# Substitutions in a minibinder against a bacterial cell wall assembly protein

The target is a cell wall assembly/cell proliferation coordinating protein from Gammaproteobacteria, or one domain of it: MSIEKINLAIKMMESTGEEILTTGGVTSSLIQQAEQKLKIKFTEDYKYFLDKYGCLSFEGEEFYGLTRDGLNSDAIPCVIFATESARMRGDISQSMVYIKSSGYGPLFSIDLSGTDSVFPVVETNLSYKRDKKVNIVAESFGDFFYNEIKDAIEDL

The starting binder has 64 residues: MEEKIEALYERYREAKIERFEKDVARRGASEALYRAFLANMEKGKEAFMVIANAHFDRVEKRRQ

Two binder helices meet the site. Helix 1 runs past target Glu18 and Glu19, the acidic stretch from Glu59 to Glu62, and Tyr104. Helix 2 also reaches target Tyr104, and covers target Ile76, Pro77 and the loop from Leu21 to Gly24.

All structures and binding effects here are model predictions, and experiments might show otherwise. Each step alters the parent sequence, meaning the best design so far.

## 1. Ile51His/Arg58Ala

Binder Ile51 nestles among target Leu21 to Thr23, Cys55 to Ser57, Glu62 and Pro77, while binder Arg58 hydrogen-bonds to target Thr22. Is predicted binding better after Ile51His/Arg58Ala, or not?

It is far worse, and the variant cannot be placed reliably on the target. A polar ring probably fits the isoleucine's niche poorly, though losing the arginine may also matter.

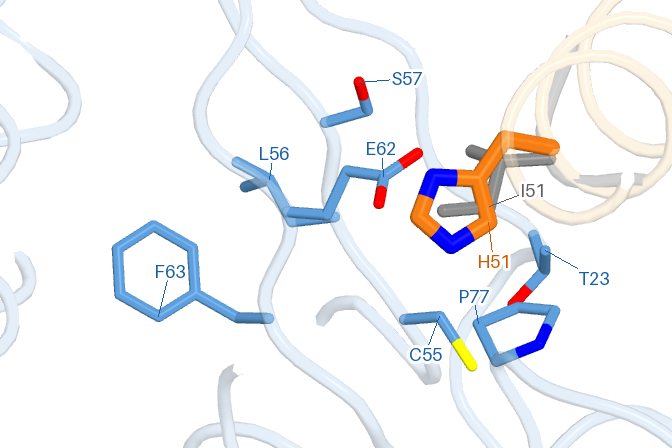
Ile51His near target Thr23, Leu56 and Pro77, with the old side chain gray, the new one orange and target residues blue. Dashes in these pictures mark polar contacts in a single prediction; the text goes by what most predictions agree on, which may be fewer bonds.

## 2. Lys16Tyr/His55Phe

Binder Lys16 pairs with target Glu62 and hydrogen-bonds to the Gly60 backbone. Binder His55 touches target Leu21 and bonds to the Thr22 backbone. How does Lys16Tyr/His55Phe alter recognition of the target?

Predicted recognition worsens. Phenylalanine keeps only the contact with target Leu21, tyrosine finds no steady partner, and binder Lys4 loses its salt bridge to target Glu19. The combined polar losses may be responsible.

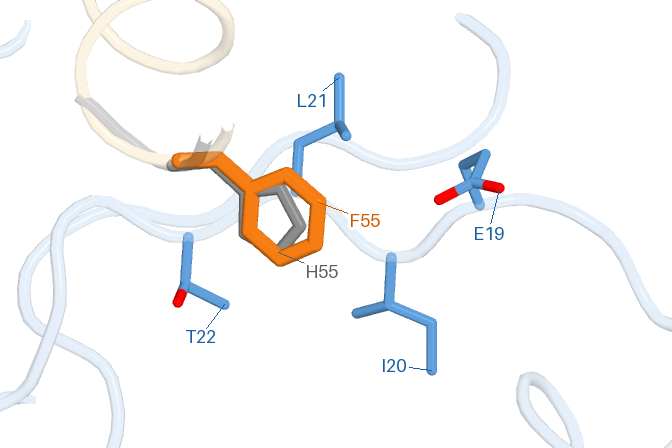
His55Phe beside target Leu21 and Thr22.

## 3. Asn40Asp/Ala54Glu

On helix 2, binder Asn40 hydrogen-bonds to target Ser101 and touches Gly103 and Tyr104; binder Ala54 rests on target Thr23. How does Asn40Asp/Ala54Glu stack up against the parent sequence?

It comes out ahead on predicted binding, and both substitutions are carried forward. The aspartate keeps the bond to target Ser101. The glutamate engages target Arg68 through a salt bridge and a backbone hydrogen bond, and binder Asp57 now pairs with that arginine too. Matching its positive charge plausibly helps, though neither substitution is tested alone.

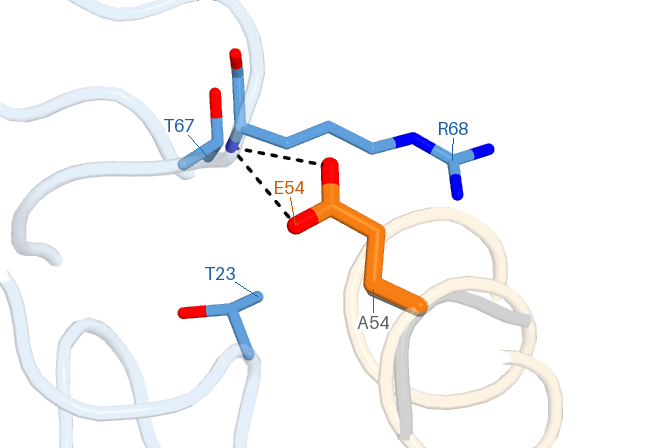
Ala54Glu with target Thr23, Thr67 and Arg68.

## 4. Asp57Asn

Binder Asp57, on helix 2, forms a salt bridge with target Arg68. Does Asp57Asn make the association less stable?

No, computed stability is about the same, and the parent sequence stays. The neutral amide has no lasting contact, and binder Glu54 also loses its salt bridge to target Arg68. Charge pairing alone therefore seems unlikely to explain step 3.

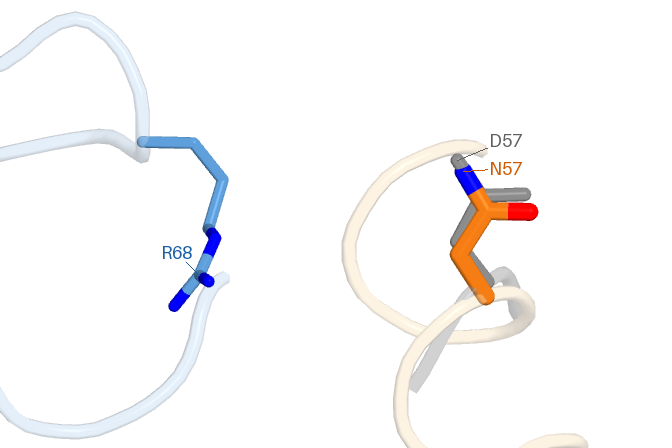
Asp57Asn beside target Arg68.

## 5. Tyr12Ser

In the parent sequence, Tyr12 on helix 1 lies against target Glu59 and Gly60. Does Tyr12Ser show enhanced affinity?

Yes, predicted affinity is enhanced, and serine is kept. It only grazes target Gly60 and Glu62, but on the other helix, binder Lys43 gains contact with target Ile76 and a hydrogen bond to target Tyr98. Removing the bulky ring may let the binder settle more comfortably.

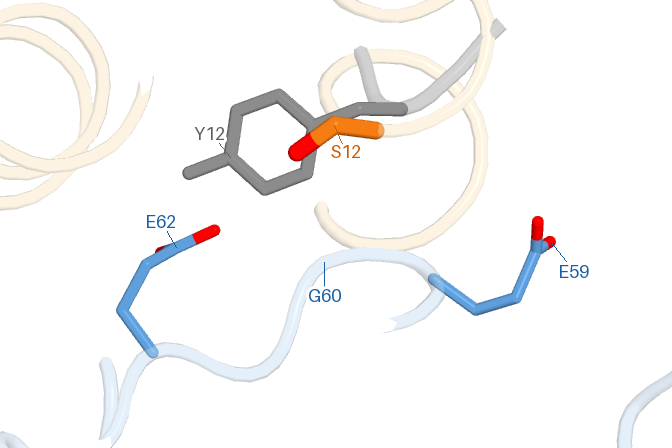
Tyr12Ser near target Glu59, Gly60 and Glu62.

## 6. Asp40Arg/His55Trp

Binder Asp40 hydrogen-bonds to target Ser101, and binder His55 meets target Leu21 and the Thr22 backbone. Is binding better after Asp40Arg/His55Trp, or not?

It is predicted to be worse. Arginine pairs with target Glu61 and tryptophan touches target Glu19 and Leu21, but the old hydrogen bonds vanish, and binder Phe56 leaves target Leu21. Either larger side chain could be disturbing the fit despite its new contacts.

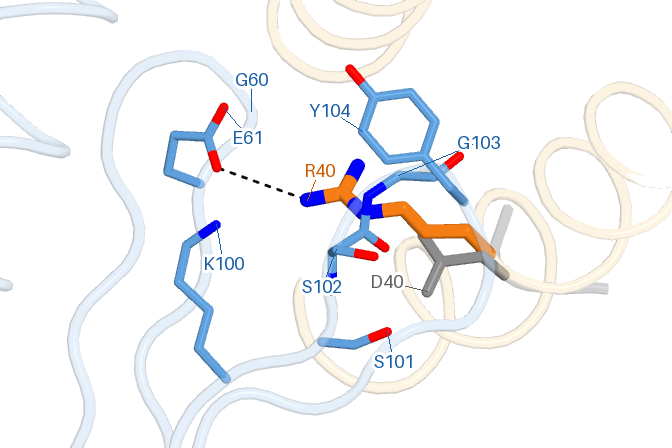
Asp40Arg with target Glu61, Ser101 and Gly103.

## 7. Asp23Ile

Binder Asp23, on helix 1, touches target Tyr104 and hydrogen-bonds to it. How does Asp23Ile alter the way the binder recognises the target?

Modelled recognition improves, and Ile23 joins the parent sequence. It lies against target Tyr104, while binder Asp40 gains hydrogen bonds to the backbone of target Gly103 and Tyr104. A nonpolar neighbour probably suits the aromatic ring better than a carboxylate, which is costly to shield from water.

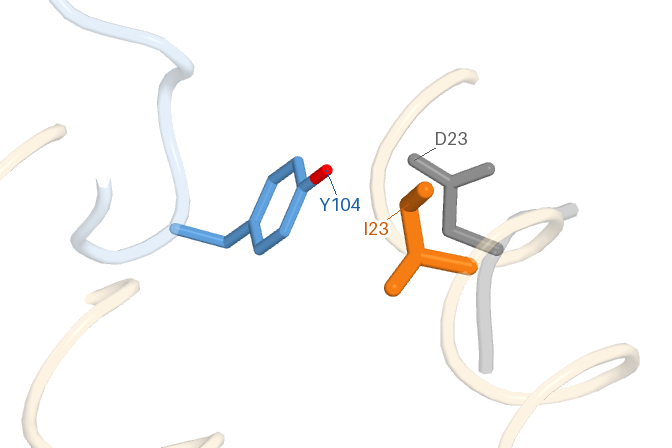
Asp23Ile beside target Tyr104.

## 8. Ala15Asn

Binder Ala15, on helix 1, only brushes target Glu59 and Gly60. How does Ala15Asn compare with the parent sequence on binding?

It is roughly level in the prediction and is not kept. Asparagine hydrogen-bonds to the side chain and backbone of target Glu59, but these bonds may merely replace ones made with water.

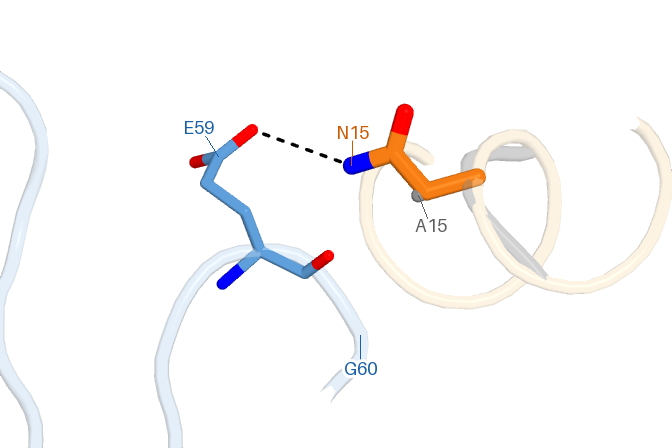
Ala15Asn with target Glu59 and Gly60.

## 9. Glu46Lys

Binder Glu46, on helix 2, leans on target Ile76. Does Glu46Lys make the association less stable?

No, predicted stability is about the same, so glutamate stays. Lysine also touches target Ile76, suggesting that this contact relies on the carbon chain both residues have, whatever their charge.

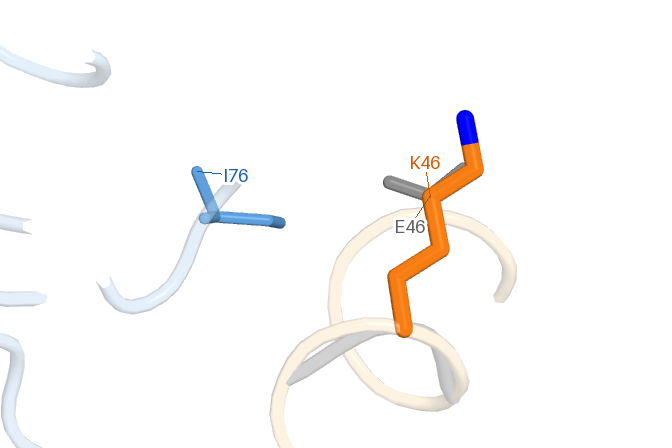
Glu46Lys beside target Ile76.

## 10. Arg19His

Binder Arg19, on helix 1, forms a salt bridge with target Glu61 and hydrogen-bonds to the backbone of target Glu59 and Gly60. Does Arg19His enhance affinity over the parent sequence?

No, computed affinity is comparable, and arginine stays. Histidine gives up those interactions and touches target Tyr104 instead. The new contact may compensate, or the polar network may contribute little overall.

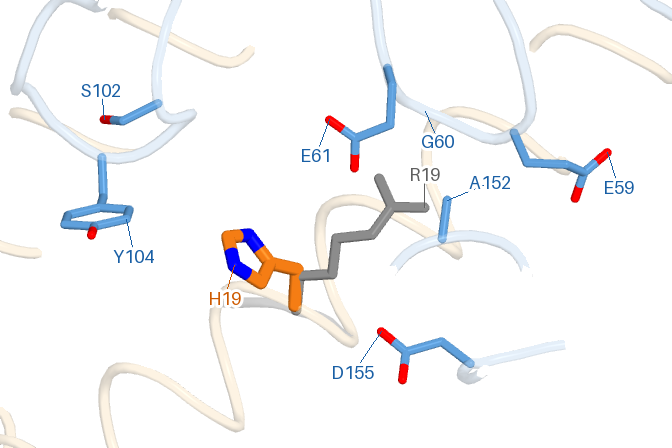
Arg19His among target Glu59, Gly60, Glu61 and Tyr104.

## 11. Ser12His/Ile51Asn

Binder Ser12 skims target Gly60 and Glu62, while binder Ile51 fills the niche lined by target Leu21, Leu56 and Pro77. Is binding better after Ser12His/Ile51Asn, or not?

Predicted binding is far worse, with no trustworthy arrangement of the complex. As in step 1, a polar replacement for Ile51 is a likely cause, but restoring bulk at binder position 12 could contribute.

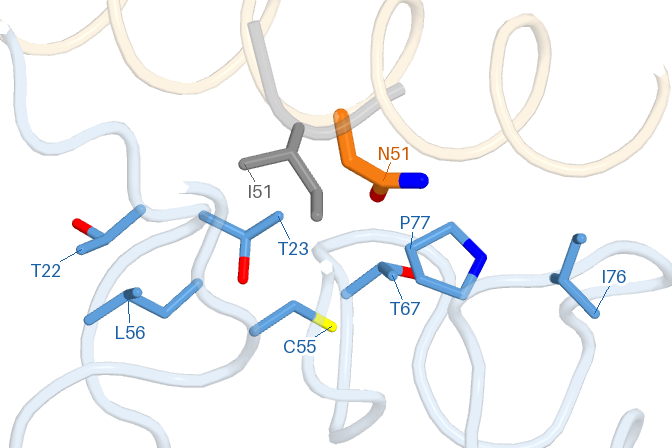
Ile51Asn, laid onto the earlier design's pose, near target Thr23, Leu56 and Pro77.

## 12. Phe37Arg

Binder Phe37, on helix 2, has only glancing contact with target Gly103 and Tyr104. How does Phe37Arg alter recognition?

Recognition worsens in the model. Arginine touches the same residues just as lightly, and distant binder Lys4 loses its packing against target Glu19. These contacts do not explain the decline.

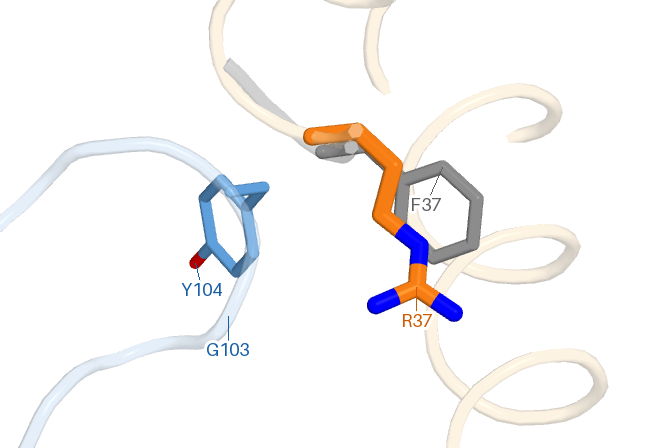
Phe37Arg near target Gly103 and Tyr104.

## 13. Lys16Tyr

Binder Lys16 still pairs with target Glu62 and bonds to the Gly60 backbone. How does Lys16Tyr alone stack up against the parent sequence?

It is roughly level on predicted binding, and lysine stays. Tyrosine lies against target Gly60 and Glu62 and hydrogen-bonds to the latter, so a positive charge seems optional here. This casts suspicion on His55Phe, or the combination, in step 2, although the parent sequence has since changed.

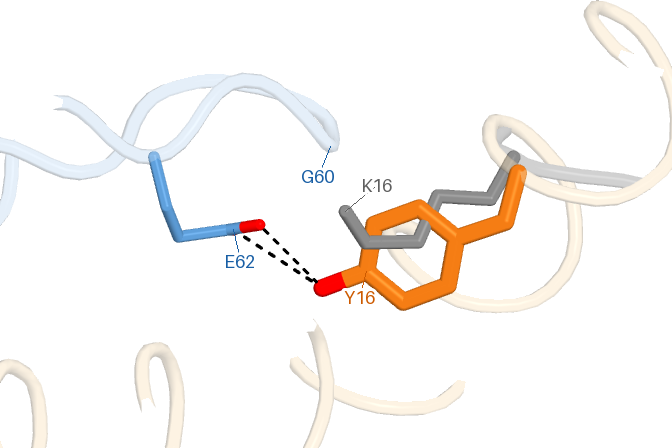
Lys16Tyr with target Gly60 and Glu62.

## 14. Lys22Ser/Ile23Val

On helix 1, binder Lys22 forms a salt bridge with target Asp155, and binder Ile23 rests on target Tyr104. Does Lys22Ser/Ile23Val make the association less stable?

No, modelled stability is about the same, and the parent sequence stands. Serine loses the salt bridge, while valine preserves the nonpolar contact with target Tyr104, which may be the more useful interaction.

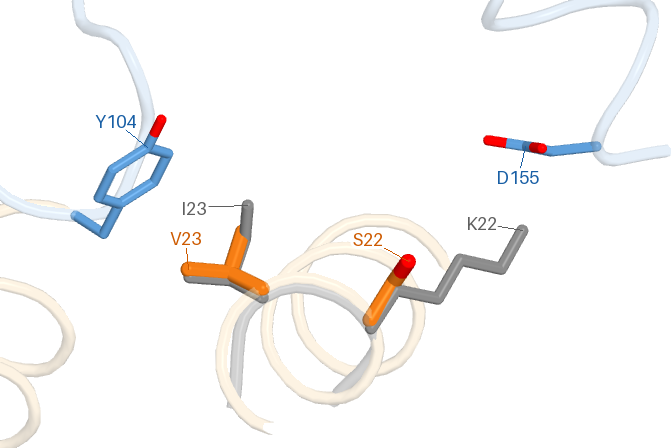
Lys22Ser/Ile23Val with target Tyr104 and Asp155.

## 15. Ala36Asn/His55Asn

On helix 2, binder Ala36 lightly contacts target Gly103 to Gly105 and Leu126; binder His55 meets target Leu21 and Thr22. Does Ala36Asn/His55Asn show enhanced affinity?

No, predicted affinity is greatly diminished, and the binder's placement becomes uncertain. Asparagine might crowd the target loop at binder position 36, or cover target Leu21 poorly from position 55. The two effects cannot be separated.

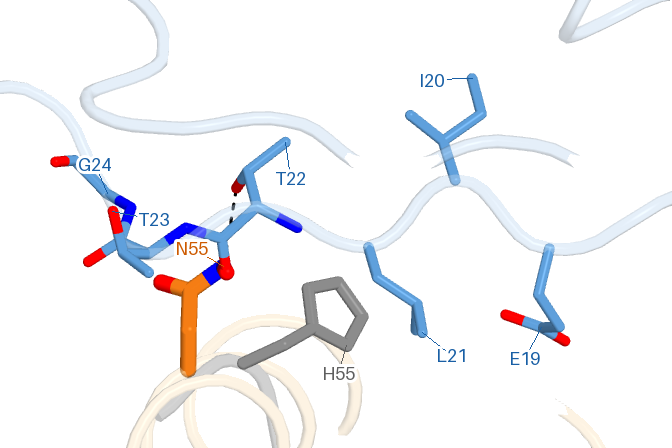
His55Asn near target Leu21, Thr22 and Thr23.

## 16. Ile23Phe/Val50Lys

Binder Ile23 touches target Tyr104, and binder Val50, on helix 2, touches target Pro77. Is binding better after Ile23Phe/Val50Lys, or not?

It is computed to be worse. Both contacts persist, and lysine adds a salt bridge to target Asp69, but binder Asp40 loses the backbone bonds gained in step 7, and binder Lys16 its bond to target Gly60. Either larger residue may shift the binder unfavourably.

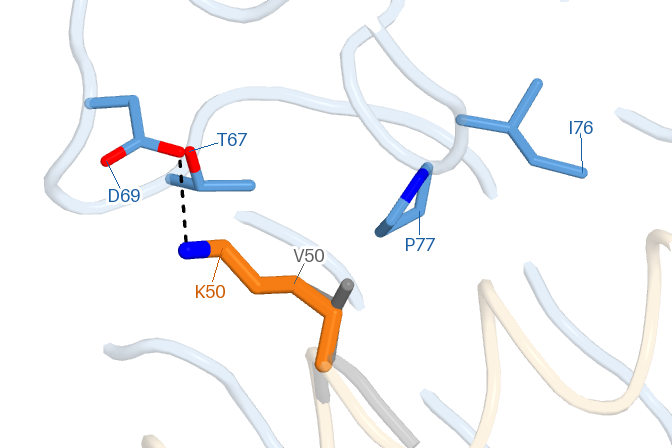
Val50Lys with target Thr67, Asp69 and Pro77.

## 17. His55Tyr

Binder His55 sits against target Leu21 and hydrogen-bonds to the Thr22 backbone. How does His55Tyr alter recognition?

Predicted recognition is essentially unchanged, so histidine stays. Tyrosine touches target Leu21 and Thr22 without that hydrogen bond. The bond thus appears dispensable, and its loss alone is unlikely to explain steps 2, 6 and 15.

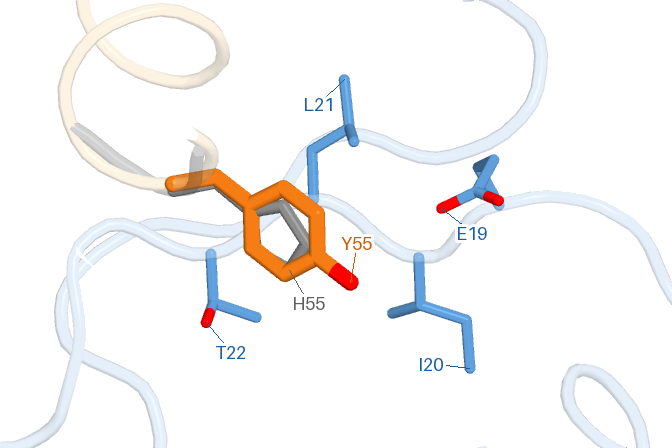
His55Tyr beside target Leu21 and Thr22.

## 18. Gly44Ala/Glu54Gln

On helix 2, binder Gly44 just reaches target Glu62, while binder Glu54 touches target Thr23 and Thr67 and pairs with Arg68. How does Gly44Ala/Glu54Gln stack up against the parent sequence?

Predicted binding is roughly level, and neither substitution is kept. Alanine adds little contact. The salt bridges to target Arg68 disappear, but glutamine still touches it, bonds to its backbone and adds a hydrogen bond to target Asp69. Reach and hydrogen bonding may matter more here than charge.

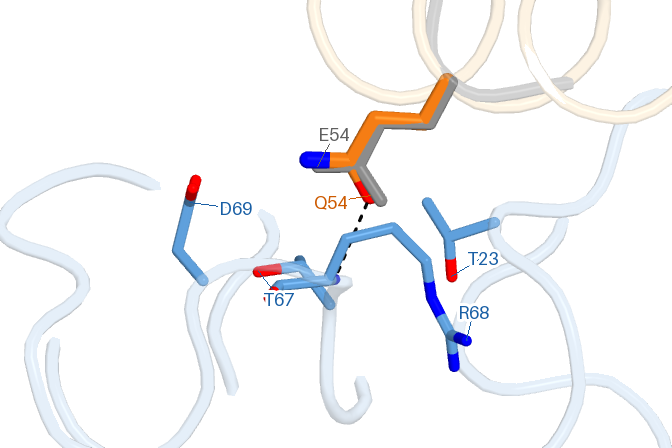
Glu54Gln among target Thr23, Arg68 and Asp69.

## 19. Arg58Lys

Binder Arg58, on helix 2, hydrogen-bonds to the backbone and side chain of target Thr22 and lies along target Thr23 and Gly24. Does Arg58Lys show enhanced affinity?

No, expected affinity is comparable, and arginine stays. Lysine retains the backbone bond and the contact with target Thr23, which apparently suffice.

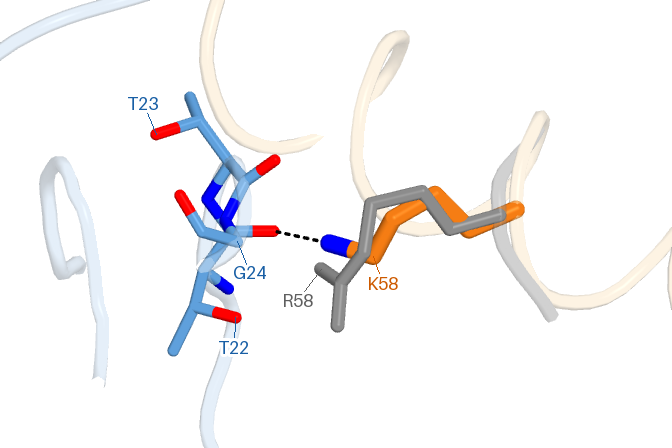
Arg58Lys with target Thr22, Thr23 and Gly24.

## What this target wants from a binder

The best design carries Tyr12Ser/Asp23Ile/Asn40Asp/Ala54Glu and is predicted to bind far better than the start, with a confidently modelled interface: MEEKIEALYERSREAKIERFEKIVARRGASEALYRAFLADMEKGKEAFMVIANEHFDRVEKRRQ

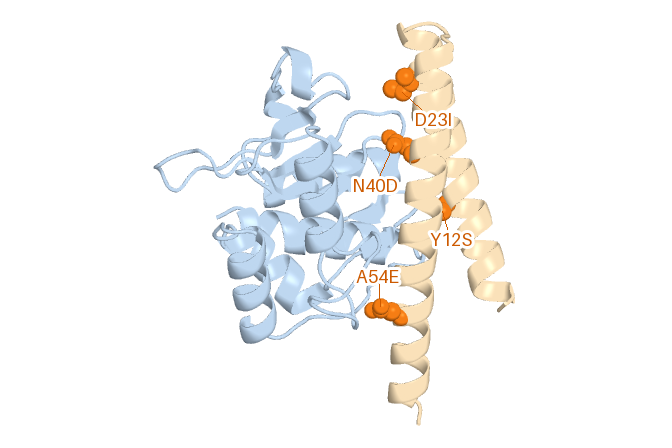
The final complex, with the target pale blue, the binder pale orange and the side chains that differ from the start as orange spheres.

The predictions favour nonpolar contact at two patches. In one, binder Ile51 sits among target Leu21, Leu56 and Pro77, with binder Leu8, Phe48, His55 and Phe56 also gathered around target Leu21. Histidine or tyrosine serves at binder position 55. In the other, target Tyr104 is suited by a branched aliphatic residue, isoleucine or valine, at binder position 23.

Around these patches, the predictions favour a small serine over tyrosine at binder position 12, and the pairing of binder Asp40 and Glu54. The aspartate bonds to target Ser101 and the neighbouring loop backbone, while the glutamate reaches target Arg68, as glutamine also appears able to do. The salt bridges at binder positions 16, 19, 22 and 57 each seem replaceable.

The predictions disfavour arginine in place of binder Phe37. They also warn against polar residues at binder position 51 and against Ala36Asn/His55Asn, which accompany the largest losses, and against the bulkier pairs at 16 and 55, 40 and 55, or 23 and 50. These further warnings all rest on double substitutions, so each residue's share remains uncertain.